Engineer: The surface this nanobody covers on cytochrome c-555 from Chlorobiales is a helical stretch and its neighbouring loops, rich in methionine and proline.

The target sequence is: YDAAAGKATYDASCAMCHKTGMMGAPKVGDKAAWAPHIAKGMNVMVANSIKGYKGTKGMMPAKGGNPKLTDAQVGNAVAYMVGQSK

The starting binder is: QVQLVESGGGLVQAGGSLRLSCAASGYTSGINVFGWFRQAPGKEREGVAAMFLLIGLTLYADSVKGRFTISRDKGKNTVYLQMDSLKPEDTATYYCAANDSRADSGDKLQWGQGTQVTVSS

Co-folded model of the target and the binder:
């Protein structure tokens, strides 16, 4: 995955929830919030972001609600957010 | 740049209703999500509702689910928050936010200036 490329996708499609922690989304930079997700591994996190995910704290819609994103764009955005949240 | 202006706040008794408006202006064609947030004095800002325009999905915080409804005027760039069965704990400054996919700046999340909602018991 290309985390540097993922920043643009994050800013455009993911930041509403992941910058603010809206609806229980793990906030970028919050190591404690991200640790359980990082423990699942990159492939699991990316697959859940592509398909949509319903967790105990809230729901992430498929591709963050932007169906125009490619799977690679989603994966790169996840890599960006993980890199900021370790 | 997108500009967001909230209106419709005020003083209301518990059990009452208010309807907030968020008018978006400027380069609005790139907006793909609207959100309503609130912040009470001494508390962190929290999200209360979101609308994902491309897929027609709405999401709500558990604390407002069943009482608040986010909606949009088709053909206008105005988003509403209908607030029913208001409680004193809903007292806060309410902010509209939009994610603008066309902005060239590093921060594509845009905020309004806020409107005050006060719910008295």
């Amino acid at each position: 995955y290309d985390a540097a490329a993922g920043k643009a996708t994050y800013d455009a499609s993911c930041a509403m929830c992941h910058k603010t922690g809206m609806m229980g989304a793990p906030k970028v930079g919050d190591k404690a919030a991200w640790a359980p997700h990082i423990a699942k591994g990159m492939n699991v996190m990316v697959a859940n972001s592509i398909k949509g995910y319903k967790g105990t704290k809230g729901m992430m819609p498929a591709k963050g609600g932007n169906p125009k994103l490619t799977d690679a764009q989603v994966g790169n955005a996840v890599a960006y957010m993980v890199g900021q949240s370790k | 740049q997108v500009q967001l202006v909230e209106s419709g706040g005020g003083l209301v008794q518990a059990g009452g209703s208010l309807r907030l408006s968020c008018a978006a202006s400027g380069y609005t064609s790139g907006i793909n999500v609207f959100g309503w947030f609130r912040q009470a004095p001494g508390k962190e800002r929290e999200g209360v509702a979101a609308m994902f325009l491309l897929i027609g999905l709405t999401l709500y915080a558990d604390s407002v689910k069943g009482r608040f409804t986010i909606s949009r005027d088709k053909g206008k760039n105005t988003v509403y928050l209908q607030m029913d069965s208001l409680k004193p704990e809903d007292t806060a400054t309410y902010y509209c936010a939009a994610n603008d996919s066309r902005a060239d700046s590093g921060d594509k999340l845009q905020w309004g200036q806020g409107t005050q909602v006060t719910v008295s018991s």

How do they meet?

Analyst: Numbering sequentially along each chain, binder V33, F37, A97, N99 and L109 surround target M16. The binder's CDR2 loop covers target P61 and P67, and its D107 forms a salt bridge with target K19. These structures and the binding effects that follow, however believable, are predictions rather than measurements.

Engineer: What does the swap G106D in CDR3 do?

Analyst: It is predicted to be neutral. Glycine grazes target K7 and D11, and aspartate only D11. Binder N32 gains a hydrogen bond to the target's A12 backbone without evident benefit, so the start remains the baseline.

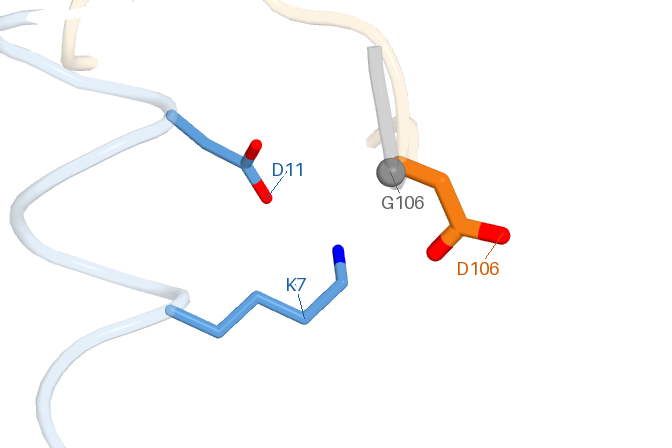
G106D is shown with target K7 and D11, with the old side chain gray, the new orange and target residues blue. Throughout, dashed lines are the polar contacts of just the one model drawn; the text counts only contacts that most of the models share.

Engineer: And S101T with G106A, both in CDR3?

Analyst: The prediction is again neutral. Threonine rests more fully against target A12 than serine, while alanine only brushes target D11. Neither is kept.

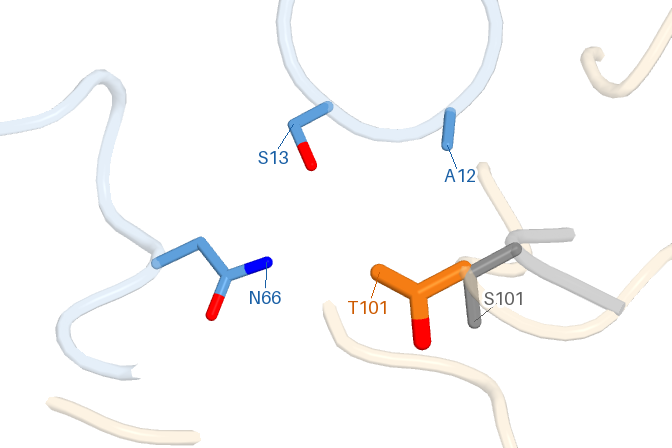
S101T is shown with target A12, S13 and N66.

Engineer: What about S101A alone?

Analyst: That candidate is also predicted to be neutral and is set aside. Both side chains skim target A12, suggesting the hydroxyl contributes little.

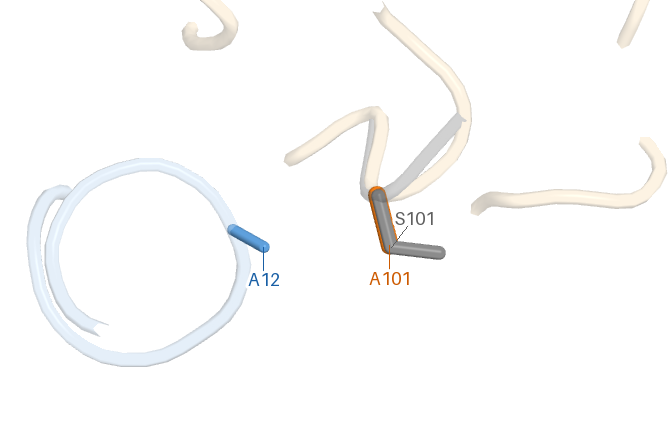
S101A is shown with target A12.

Engineer: How about A50I and L59Q in CDR2, with N99L in CDR3?

Analyst: Together they are predicted to be beneficial and become the baseline. I50 adds target M16 to alanine's contact with M22. Q59 replaces a glancing leucine and hydrogen-bonds to the backbone of target M59. L99 gives up a hydrogen bond to the target's D11 backbone but lies against A12, S13 and M16. Binder A61 also meets target M23. Fuller nonpolar coverage may help, though no single swap can be credited.

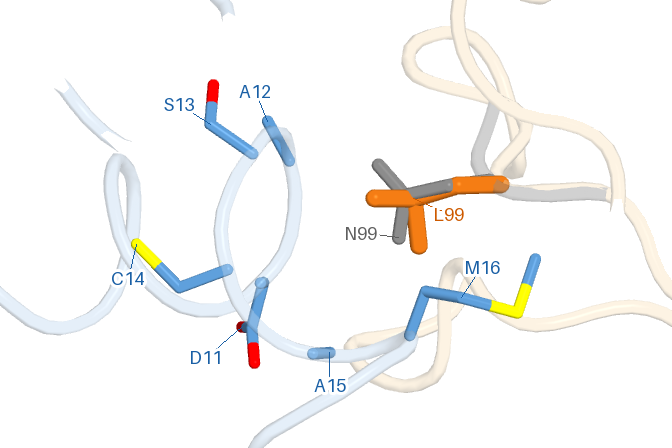
N99L is shown with target D11 through M16.

Engineer: What of L54I and I55A in CDR2, plus L109P in CDR3?

Analyst: They are predicted to be strongly deleterious, so the baseline stands. Position 54 trades target N66 for K68. A55 makes a backbone hydrogen bond with target G65 but loses P61 and P67. P109 adds target T20, while the D107 salt bridge and binder A61's contact disappear. Uncovered target prolines or a constrained CDR3 backbone could be responsible.

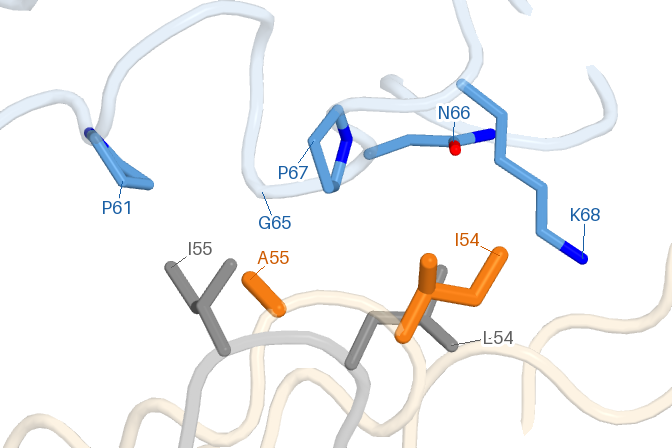
L54I and I55A are shown with target P61 and G65 through K68.

Engineer: And F34I in CDR1 with I55Q?

Analyst: This pair is predicted to be deleterious and is dropped. Position 34 stays marginal to target M16, while polar Q55 loses target P61, whose ring probably prefers a hydrocarbon partner. Nearby, binder I50 shifts from target M16 to M23, and Q59 fits less closely against target M59.

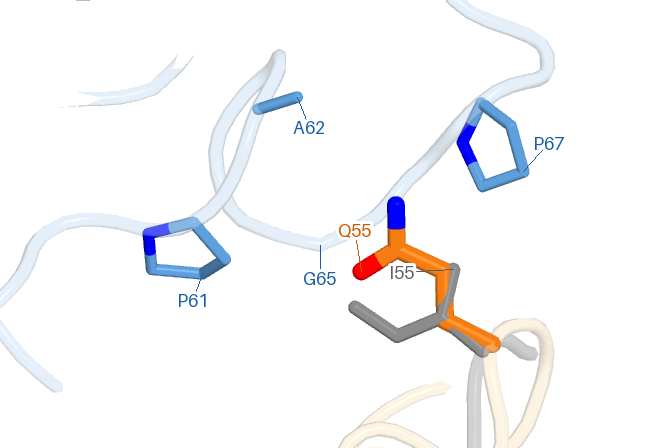
I55Q is shown with target P61, A62, G65 and P67.

Engineer: What happens with A97Y and D107Y in CDR3?

Analyst: A strongly deleterious effect is predicted, and neither is kept. The candidate cannot be placed reliably, so its contacts are unknown. Tyrosine may crowd target M16 where alanine fits, and it cannot replace aspartate's charge opposite target K19.

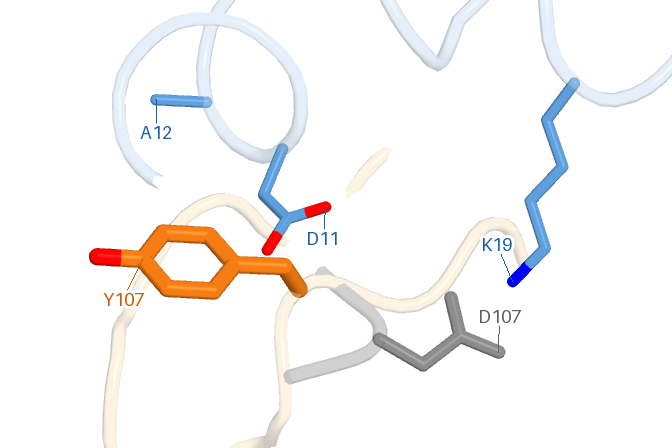
D107Y is shown with target D11, A12 and K19.

Engineer: How do V33I and F34L in CDR1 fare with L99A?

Analyst: They are predicted to be deleterious and are discarded. Positions 33 and 34 meet target M16 much as before, but A99 loses target S13 and scarcely reaches A12 and M16. Binder A97 also loses M16. Alanine may leave this patch underfilled, although its effect is not isolated.

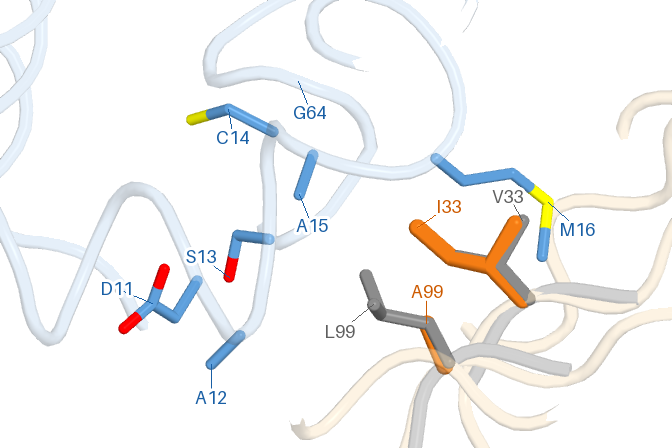
L99A and V33I are shown with target D11 through M16 and G64.

Engineer: And L99F alone?

Analyst: It is predicted to be strongly deleterious, so leucine stays. Phenylalanine gains target D11 but leaves M16. Binder A97 loses M16 too, and I55 loses target G65. A new salt bridge from binder E44 to target K27 does not compensate. The rigid ring seems to fit this helix poorly.

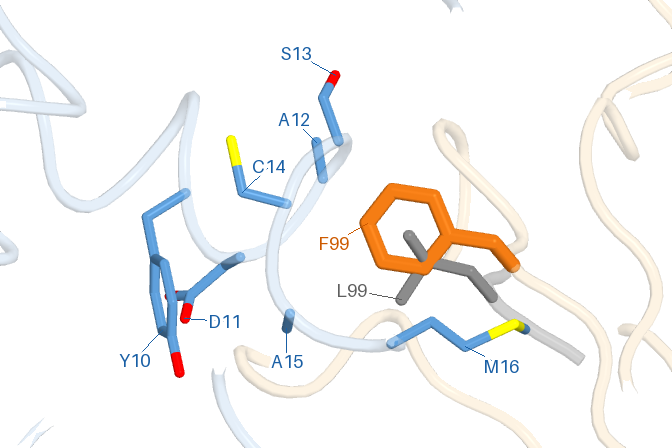
L99F is shown with target Y10 through M16.

Engineer: What does R102L in CDR3 do?

Analyst: This swap is predicted to be beneficial and joins the baseline. Neither residue contacts the target consistently. Binder K108 gains contact with target A12, but it does so in deleterious candidates too, so the contacts leave the benefit unexplained.

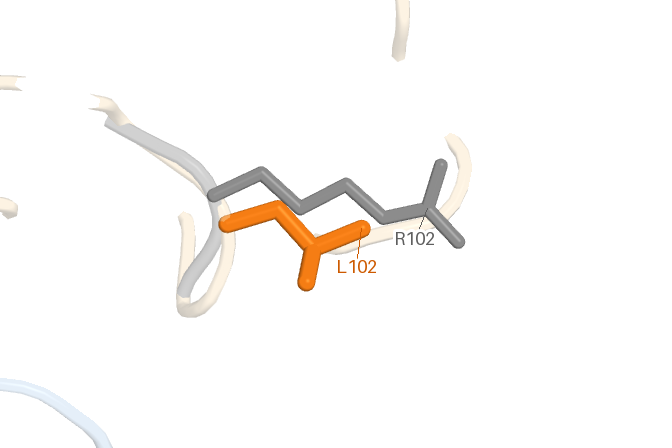
R102L is shown with no target residue near enough to draw.

Engineer: What about G106D on this baseline?

Analyst: Its predicted effect is neutral, and glycine stays. Where glycine only brushes target D11, aspartate forms a salt bridge with target K7 but sits near D11's negative charge. Attraction and repulsion may cancel.

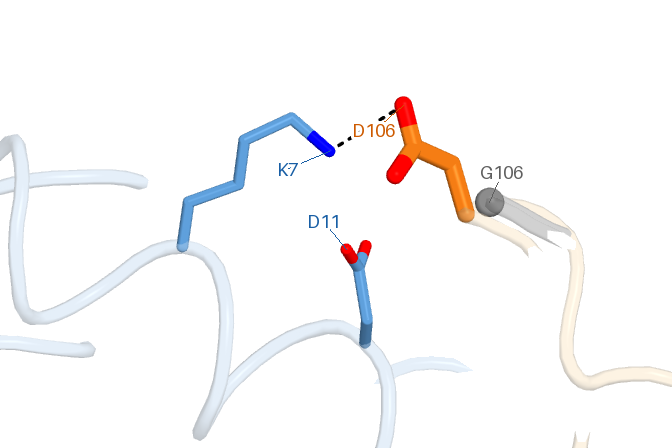
G106D is shown with target K7 and D11.

Engineer: And L54N with S101F?

Analyst: The combination is predicted to be deleterious and is dropped. Leucine rests against target N66 and P67, whereas polar asparagine only skims that loop. F101 meets target A12 more fully, as threonine does in a neutral candidate. Losing leucine's cover is a plausible cause, though phenylalanine's bulk may contribute.

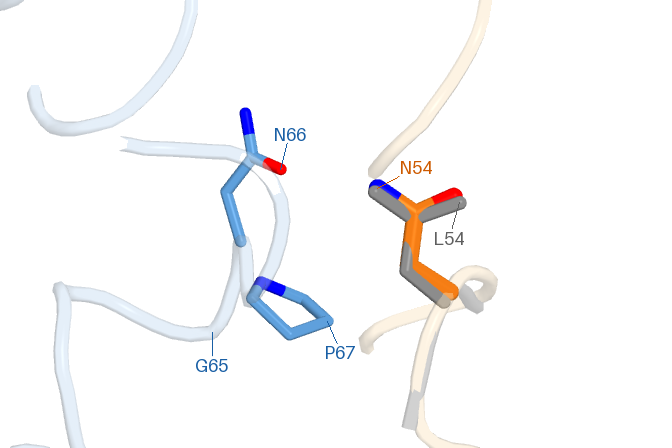
L54N is shown with target G65, N66 and P67.

Engineer: How about L54I and L57I in CDR2, with K108L in CDR3?

Analyst: These are predicted to be deleterious, leaving the baseline unchanged. I54 loses target N66, and I57 loses target P61 and most of its contact with M59. L108 retains lysine's contacts with target D11 and A12. Isoleucine branches nearer the backbone than leucine, which may suit these target loops less well.

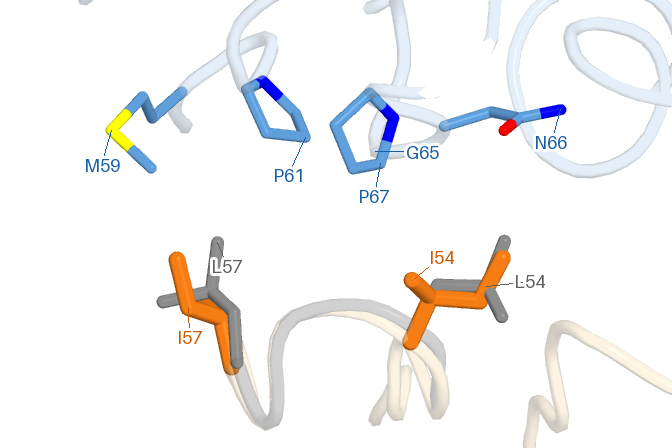
L54I and L57I are shown with target M59, P61 and G65 through P67.

Engineer: What about I50A with L102D?

Analyst: A deleterious effect is predicted, so neither is kept. A50 still meets target M22, and position 102 still lacks a steady partner, but binder Q59 loses its close fit against target M59. Less bulk at 50 or the new charge at 102 could matter.

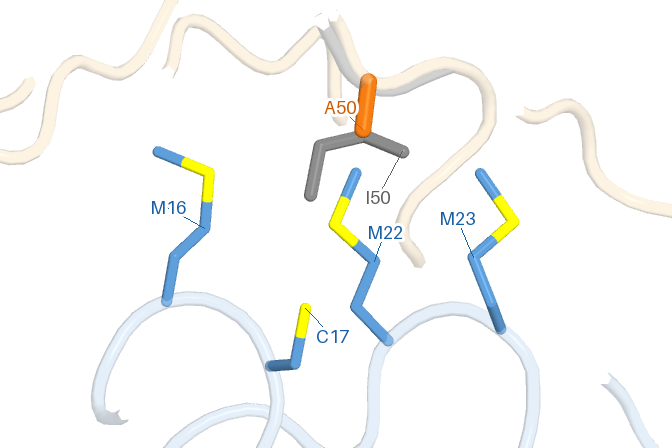
I50A is shown with target M16, C17, M22 and M23.

Engineer: And V33I with F34Y?

Analyst: The pair is predicted to be beneficial and enters the baseline. Like their predecessors, I33 lies against target M16 and Y34 only grazes it. The extra carbon might improve the fit, or tyrosine might support the binder's own structure, but the unchanged contacts do not settle it.

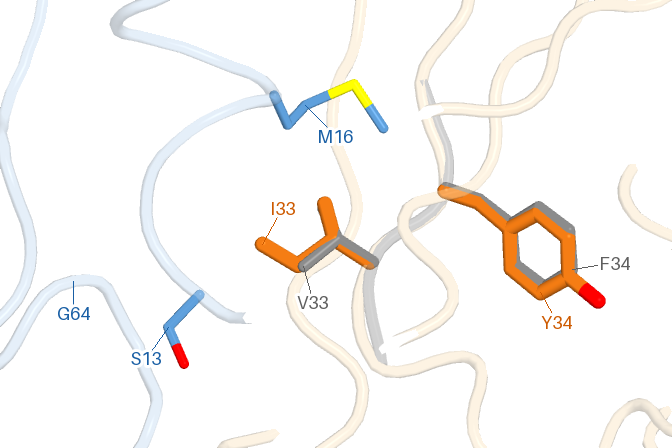
V33I and F34Y are shown with target S13, M16 and G64.

Engineer: What does G106D do alongside those swaps?

Analyst: It is predicted to be neutral and is not adopted. Glycine's faint contact again gives way to a salt bridge with target K7, probably offset by repulsion from target D11.

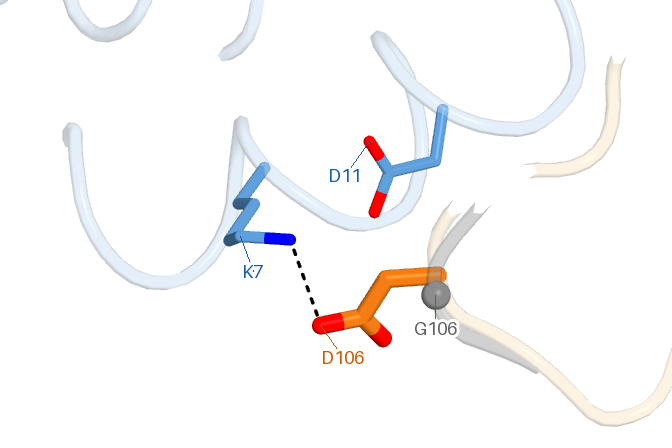
G106D is shown with target K7 and D11.

Engineer: Which candidate is best overall?

Analyst: The one carrying V33I, F34Y, A50I, L59Q, N99L and R102L. Together these are predicted to be strongly beneficial relative to the start, with moderate confidence in the modelled interface.

Its sequence is: QVQLVESGGGLVQAGGSLRLSCAASGYTSGINIYGWFRQAPGKEREGVAIMFLLIGLTQYADSVKGRFTISRDKGKNTVYLQMDSLKPEDTATYYCAALDSLADSGDKLQWGQGTQVTVSS

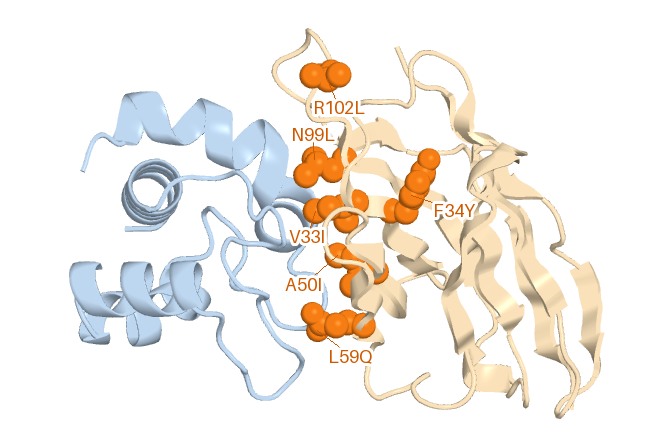
The whole complex shows the target in pale blue, the binder in pale orange and side chains that differ from the start as orange spheres.

Engineer: So what does this target want from a binder?

Analyst: The predictions favor closely fitted nonpolar side chains around its methionines and prolines. Binder I33, F37, A97, L99 and L109 enclose target M16, and I50 covers target M22. Binder F52, L54, I55 and L57 cover the loop bearing target P61 and P67. Polar partners complete the interface: Q59 for the target's M59 backbone and acidic D107 for target K19. Y34 and L102 belong to the favored design despite little direct contact, while swaps at 101 and 106 bring no gain.

The clearest thing to avoid is phenylalanine at 99, where leucine is preferred. With less certainty, because the swaps come in groups, the predictions also disfavor alanine at 99, small or polar residues at 54 and 55, isoleucine at 54 and 57, tyrosine at 97 and 107, and proline at 109.